# Mutating a helical minibinder against ribonuclease VapC

The target was VapC, a bacterial ribonuclease known as the toxin of VapBC toxin-antitoxin systems. The site combined an arginine-rich helix and its adjoining loop with the N-terminal methionine and a stretch near the C terminus.

Target sequence: MKLLLDTHIWIWSVADPKRLSRRVASALRSGRNELWLSPISVWEVLVLVEKGTLRPDRPAEEWVKAALEAPGTLRDAPLTREVAVQSRRIALPHEDPADRFIAATALVHGLTLVTADERLLAVRGLPTLPNR

Starting binder: NLEERLRAVEERFRDYYEIAEDVFREDLEAIRARGGTLEDIIEAIRLFEEDVRDILAQFERDVRDAIEAGIEEAQRRNQ

The predicted pose of the binder on its target:
């Protein structure tokens, strides 16, 4: 499988792996699966640090650099014009642009979104691996 | 088209099932390594059955979504 980590799944995979479900944890360590990350997730981490919601033990940029390297090979899922267009077509109940771009990234690049967010899990036609 | 959508749904179902099998195999390996009991094996089987139940529920939803999308595409082509 080609797995796109949502922002919280990525953070937990690095900083709090006990929050990962057994299926997600197994999938993330399996050599059969590719791991992908959106640039939007990097942006979201920086926002969370700026808001004080995420409190790393080091500067945010150092934490991000380490977190990008920690899961092994983490592929970049590019933020393209097609992703931007698709982000406006997703039927989400909330206005969070980051969730729209991450979901659109999964659809455009043919990835399976790993998420705990029930609102993303409910999006029709979005392939997901639930963290439950 | 509908055929492509259903093939993708089937492939995802197979992938989800393989993940559940991996978790179950890891559970059994851990039980064996620690000299676990029959009760530990029964619990591992119960957890695997829960995973399969969840996967089948997701599969049913994904099939429904694929069929609905295919019908919408066919209706647009006939207009």
């Amino acid at each position: 499988m080609k797995l796109l980590l949502d922002t919280h799944i990525w953070i937990w995979s690095v900083a709090d792996p006990k929050r990962l479900s057994r299926r997600v944890a197994s999938a993330l360590r399996s050599g059969r699966n590719e791991l992908w990350l959106s640039p939007i997730s990097v942006w979201e981490v920086l926002v969370l640090v700026e808001k004080g919601t995420l409190r790393p033990d080091r500067p945010a940029e150092e934490w991000v650099k380490a977190a990008l390297e920690a899961p092994g090979t983490l592929r970049d899922a590019p933020l393209t014009r097609e992703v931007a267009v698709q982000s406006r077509r997703i039927a989400l109940p909330h206005e969070d642009p980051a969730d729209r771009f991450i979901a659109a990234t999964a659809l455009v690049h043919g990835l399976t979104l790993v998420t705990a967010d029930e609102r993303l899990l409910a999006v029709r036609g979005l392939p997901t691996l639930p963290n439950r | 088209n509908l055929e492509e959508r259903l093939r993708a749904v089937e492939e995802r179902f197979r992938d989800y099932y393989e993940i559940a099998e991996d978790v179950f195999r890891e559970d059994l390996e851990a039980i064996r390594a620690r000299g676990g009991t029959l009760e530990d094996i029964i619990e591992a089987i119960r957890l695997f059955e829960e995973d399969v139940r969840d996967i089948l529920a997701q599969f049913e939803r994904d099939v429904r979504d694929a069929i609905e999308a295919g019908i919408e595409e066919a209706q647009r082509r006939n207009q």

The binder used both of its helices. Helix 1 lay against target M1, several residues between R22 and R32, and P127 to L129, while helix 2 reached target R23 and R124. Every structure here, and every gain, loss or tie, was a computational estimate rather than a measurement. Each mutant was made from the best design so far and compared with it.

## D51Y

Binder D51, on helix 2, rested against target R23 and formed a salt bridge with it. D51Y gave a worse predicted binder. The mutant could not be placed reliably on the target, but the missing negative charge opposite R23 was a plausible cause.

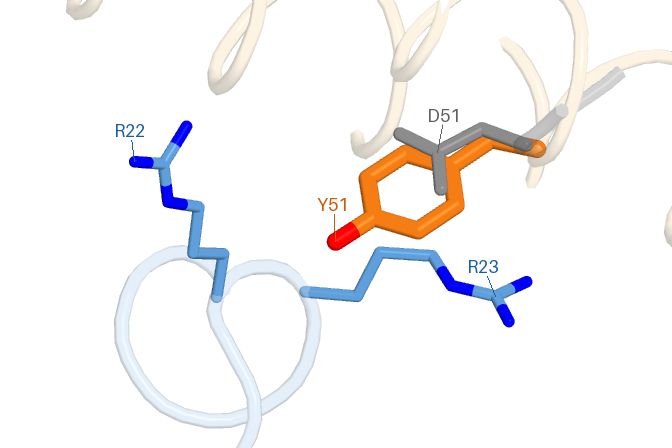
D51Y beside target R22 and R23, with the old side chain in gray, the new one in orange and target residues in blue. Throughout, dashed lines are the polar contacts of just the one model drawn; the text follows the consensus of the predictions, so the two can differ.

## E68K

Binder E68, further along helix 2, formed a salt bridge with target R124. With E68K, predicted affinity was higher, and the mutation was carried forward. The lysine lay against R124 despite their like charges. Packing by its long side chain may have helped, though the contacts did not fully explain the gain.

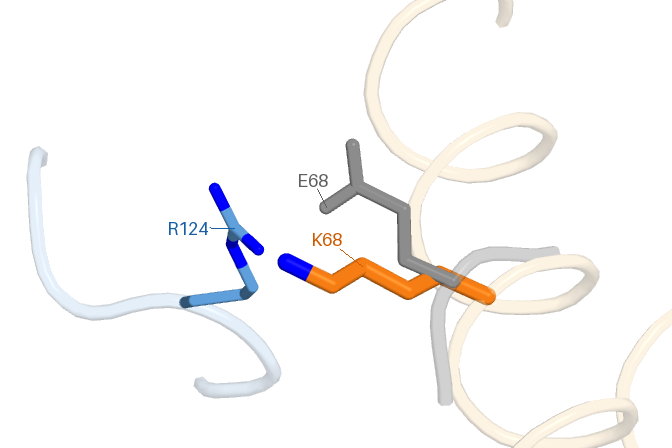
E68K beside target R124.

## I19K

Binder I19, on helix 1, nestled against target R23, A27 and L129. The I19K interface was predicted to be far worse than that of the best design so far. No dependable binding mode emerged, probably because a charge did not suit this largely nonpolar patch.

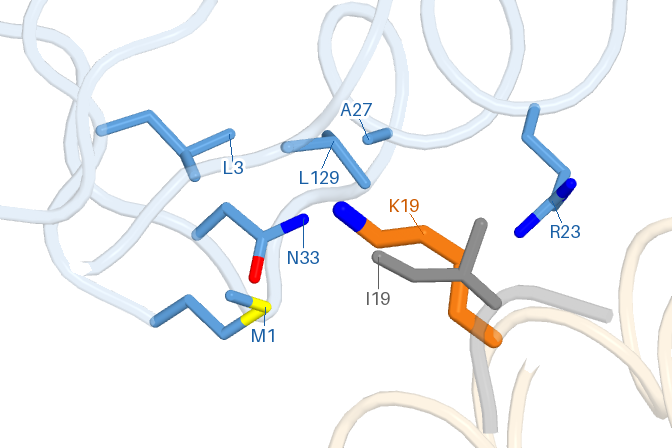
I19K laid onto the earlier design's pose, near target M1, R23, A27 and L129.

## E26F

Binder E26, on helix 1, hydrogen-bonded to target S26 and paired with R29. Changing it to phenylalanine severely impaired modelled binding. The binder's placement became uncertain, and the likely reason was that a phenyl ring could replace neither polar interaction.

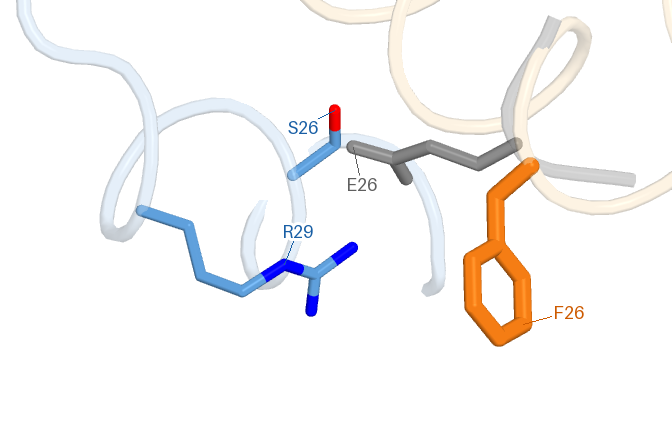
E26F laid onto the earlier design's pose, beside target S26 and R29.

## R25Y

Binder R25, on helix 1, had no consistent contact with the target. R25Y made essentially no difference to predicted binding and was not kept. The tyrosine found no partner either, and a lost contact between binder L47 and target R22 seemed to cost little.

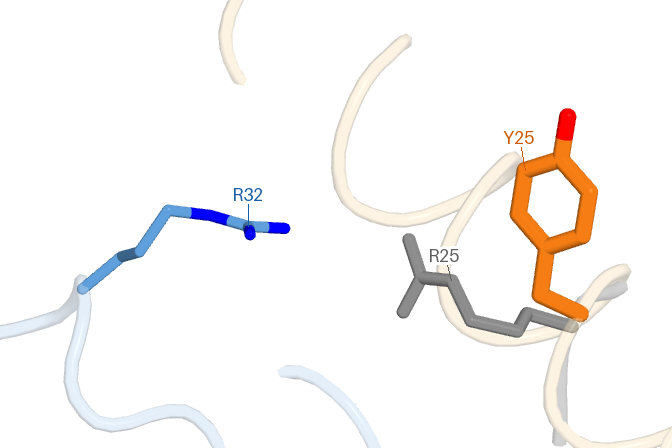
R25Y near target R32.

## R7L + R46E + E49L + G70A

Binder R7 sat on helix 1 and R46, E49 and G70 on helix 2, none steadily touching the target. Computed affinity was lower with the four mutations together. The new residues also stayed off the target, so contacts offered no explanation, and no single mutation could be blamed.

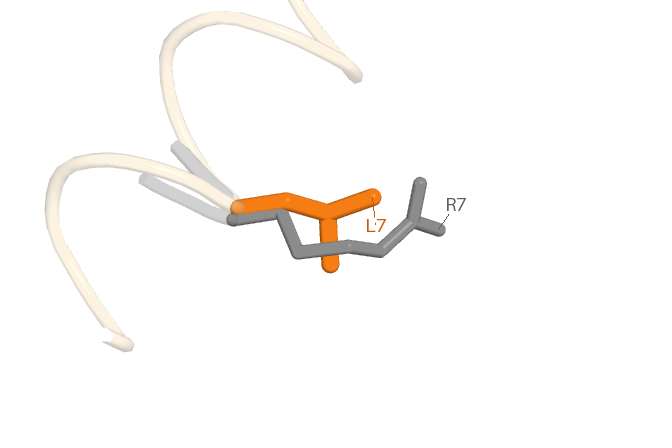
R7L, with no target residue close enough to draw.

## D51E

D51E lengthened the binder side chain that bridged to target R23 by one methylene, keeping its charge. The interface was predicted to be far worse, and the model settled on no convincing arrangement. Taken with D51Y, this suggested that the position needed aspartate's short reach and that charge alone was insufficient.

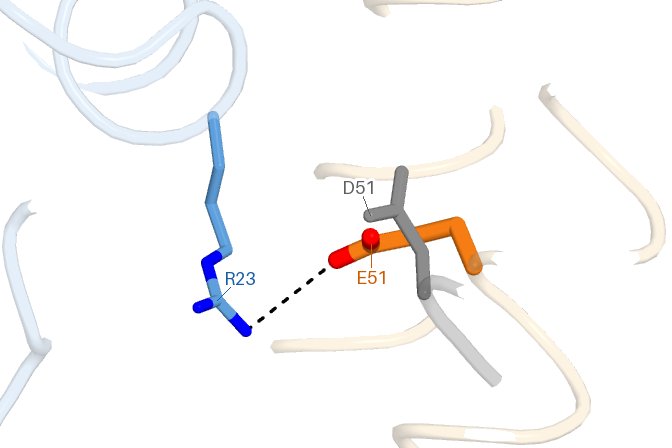
D51E beside target R23.

## V63I

Binder V63, on helix 2, made no lasting target contact. Enlarging it to isoleucine impaired predicted binding. I63 did not engage the target either, so the interface contacts left the decline unexplained.

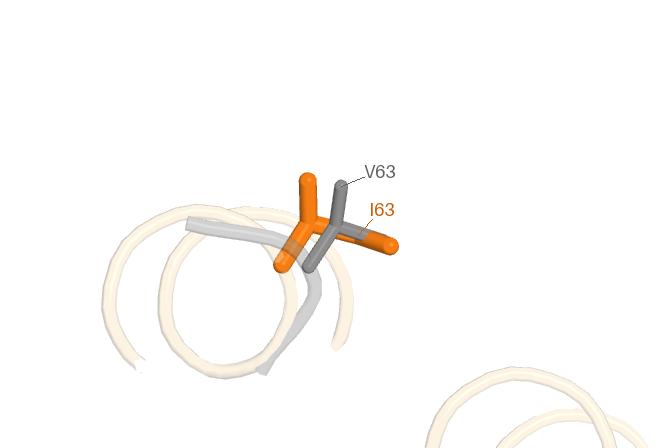
V63I, with no target residue near enough to show.

## R61V

Binder R61, on helix 2, sat close to another positive charge, target R132. R61V produced a worse binder in the prediction. Valine made no steady contact, and binder L47 and D65 stopped packing against target R22 and R124, respectively. Valine is a poor helix former, so a subtle distortion may have outweighed any relief from repulsion.

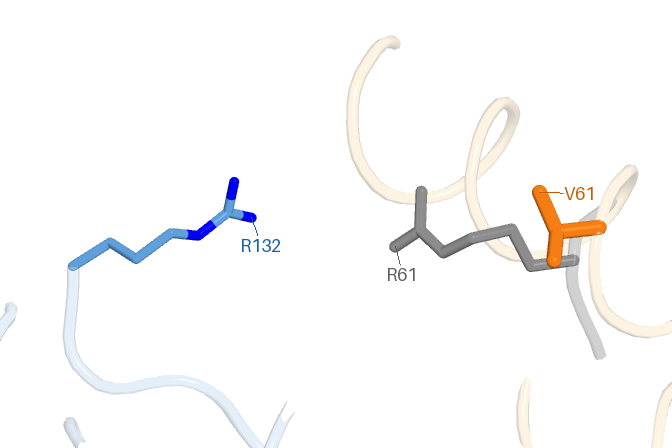
R61V near target R132.

## Y16T

Binder Y16, on helix 1, lay against target M1 and L129 and hydrogen-bonded to the backbone of T128. Predicted affinity fell with Y16T. Threonine only grazed M1 and L129, and binder L47 lost touch with target R22. The small polar side chain probably left too much of the nonpolar patch uncovered.

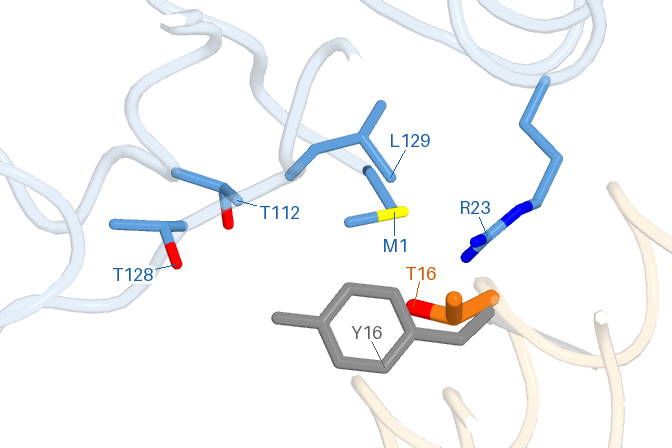
Y16T among target M1, R23, T112, T128 and L129.

## A69L

Binder A69, on helix 2, had no regular partner on the target. The modelled A69L interface was better, and the mutation joined E68K in the best design so far. Leucine reached target R124, presumably using the hydrocarbon part of the arginine as a packing surface that alanine was too short to exploit.

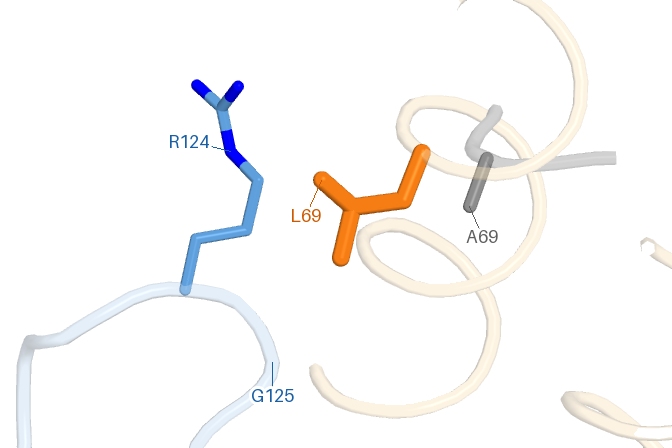
A69L beside target R124 and G125.

## Y16H + F59L + D65W + K68E

Binder Y16 contacted target M1, T128 and L129, while F59 on helix 2 had no steady target contact. Binder D65 and K68 both leaned on target R124. Together, the four mutations enhanced predicted binding, and all were kept, undoing E68K.

W65 spread across target A122, V123, R124 and G125, and E68 regained its salt bridge with R124. H16 kept the T128 backbone bond and the L129 contact but lost M1, and L59 stayed out of the interface. The broad tryptophan ring was a plausible contributor, although this mutant did not isolate it.

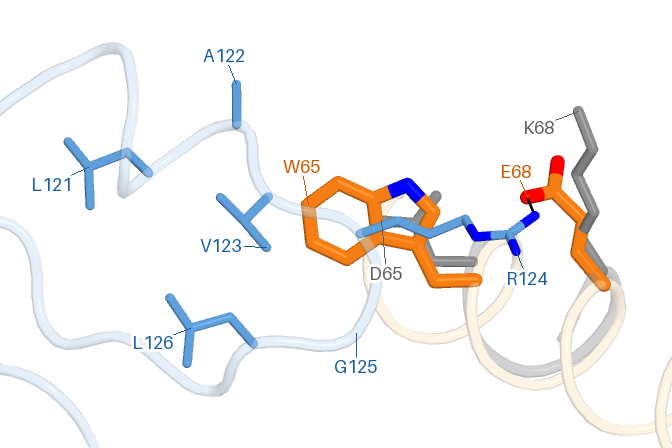
D65W and K68E beside target residues L121 to L126.

## D15S + D54Q + E68V + E72K

Binder D15, on helix 1, touched target M1. On helix 2, D54 paired with target R23, and E68 and E72 with R124. Replacing all four acids gave a worse predicted binder.

S15 still touched M1 and Q54 hydrogen-bonded to R23, but V68 and K72 let go of R124, and binder W65 lost target A122. Removing salt bridges to such a basic surface probably hurt, though each mutation's share was unknown.

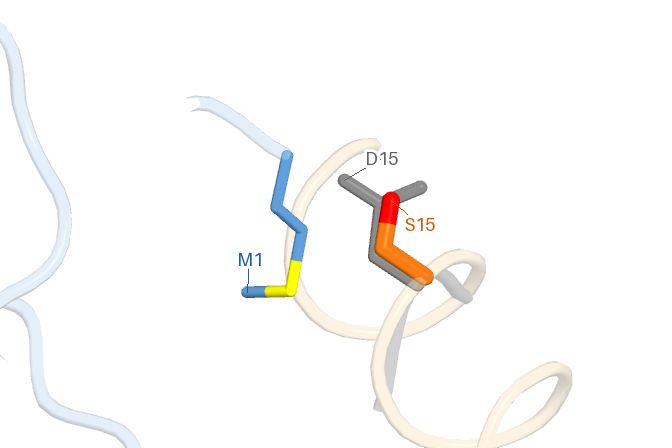
D15S beside target M1.

## R12L + I19E + D27Q + D51Q

On binder helix 1, R12 rested on target P127, I19 on R23, A27 and L129, and D27 paired with R22. Binder D51 paired with target R23. Predicted affinity was far lower for the combined mutant, which had no trustworthy bound structure. Positions 19 and 51 had each been sensitive alone, making them reasonable suspects, but R12L and D27Q could not be judged separately.

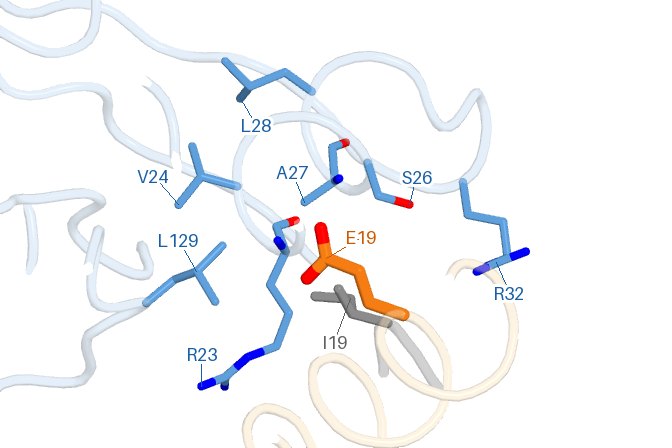
I19E laid onto the earlier design's pose, near target residues including R23, A27 and L129.

## E18Q

Binder E18, on helix 1, lay along target R32 and formed a salt bridge with it. The E18Q interface was predicted to be about equal, so glutamate stayed. Glutamine kept the packing without the ion pair, which may have been dispensable because binder D22 also paired with R32.

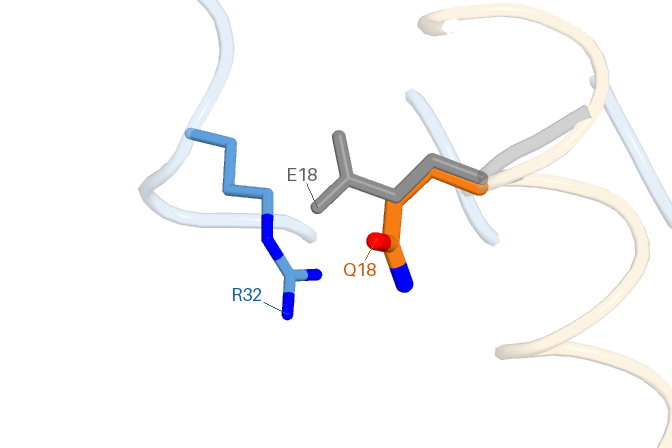
E18Q beside target R32.

## R5A + R14A + E49R + W65D

Binder R5 and R14 on helix 1 and E49 on helix 2 had no steady target contacts, whereas W65 covered target A122 to G125. The four mutations greatly impaired computed binding. D65 touched only R124, while binder H16 picked up target M1. Losing the tryptophan's coverage was the simplest explanation, but the other three may have contributed.

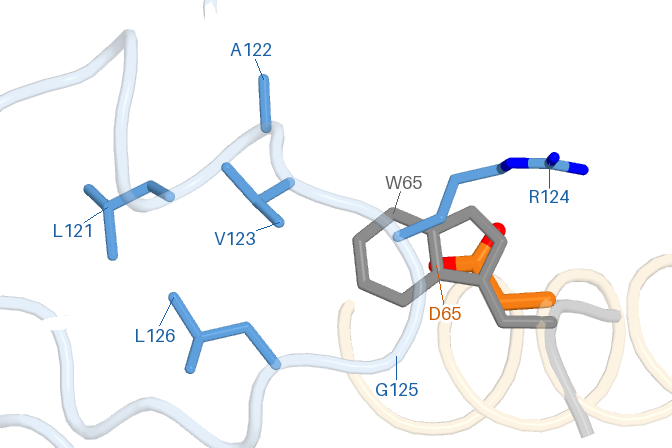
W65D beside target residues L121 to L126.

## I19K in the W65 background

Binder I19 still sat against target R23, A27 and L129 when lysine was tried in this later design. I19K gave a far worse predicted binder, again without a reliable placement. The added contacts on helix 2 apparently could not compensate for a charge at this spot.

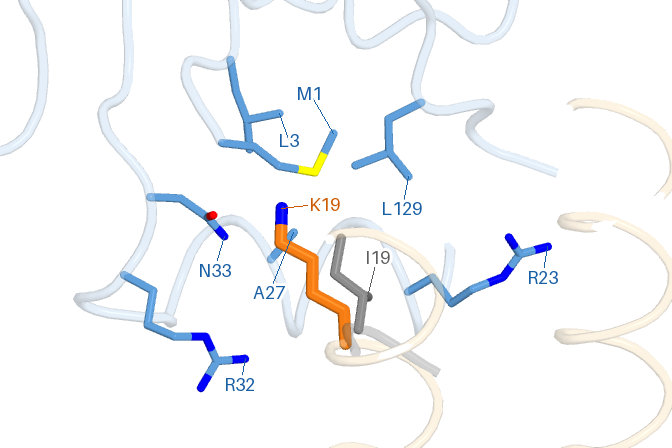
I19K laid onto the earlier design's pose, near target residues including R23, A27, R32 and L129.

## Q58T

Binder Q58, on helix 2, hydrogen-bonded to both the backbone and side chain of target T128. Predicted affinity was similar with Q58T, which was not kept. Threonine made no consistent contact, suggesting that those bonds added little, as often happens when water can satisfy the same groups.

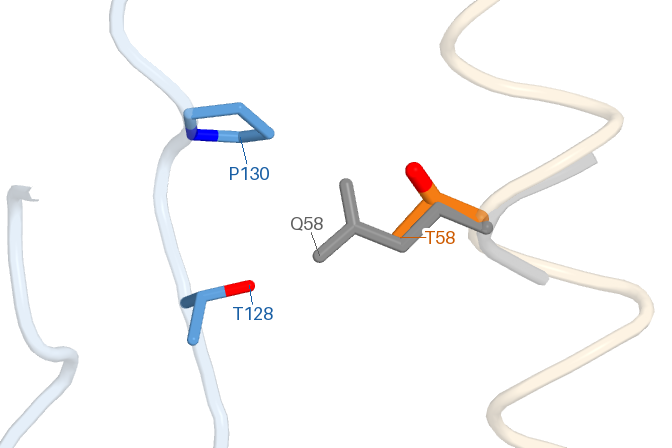
Q58T near target T128 and P130.

## H16I

Binder H16 touched target L129 and hydrogen-bonded to the T128 backbone. The modelled interface was better with H16I, and the mutation was kept. Isoleucine contacted both M1 and L129, binder I55 gained a contact with target R23, and binder Q58 lost its bond to the T128 side chain. Nonpolar coverage seemed to matter more here than hydrogen bonding, which also fitted the poorer result with threonine.

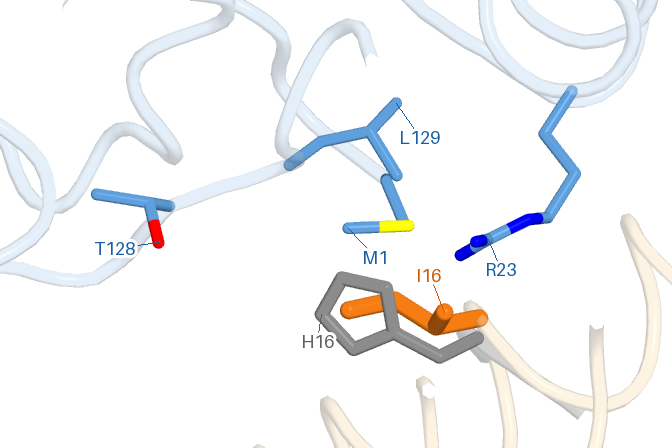
H16I among target M1, R23, T128 and L129.

## The design with Y16I + F59L + D65W + A69L

The best design overall differed from the start by these four mutations. It was predicted to bind far better, with a confidently modelled interface.

Final sequence: NLEERLRAVEERFRDIYEIAEDVFREDLEAIRARGGTLEDIIEAIRLFEEDVRDILAQLERDVRWAIELGIEEAQRRNQ

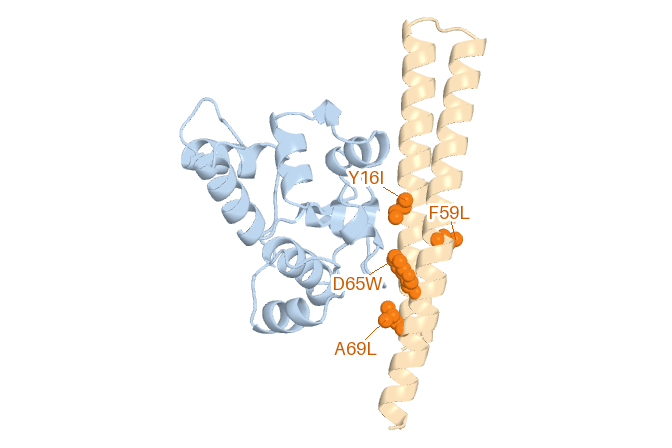
The final complex, with the target in pale blue, the binder in pale orange and side chains that differ from the start as orange spheres.

## What VapC wanted from a binder

The predictions favored isoleucines at binder positions 16 and 19, covering the patch around target M1, A27 and L129. On helix 2, they favored leucine at 69 against target R124 and designs with tryptophan at 65 across A122 to G125, although the tryptophan was never tested alone.

Around these anchors, the predictions favored acids facing the target's arginines, most clearly binder E26 opposite R29 and specifically aspartate at 51 opposite R23. Binder D22, D27, D54, E68 and E72 added further salt bridges. Not every polar contact was needed, since E18Q and Q58T were neutral and lysine beat glutamate at 68 in the starting background.

The changes to avoid, by these predictions, were a charge at 19, a small polar residue at 16, replacing E26 or D51, and stripping several interface acids at once. Positions outside the interface also deserved care, as even V63I lowered predicted binding.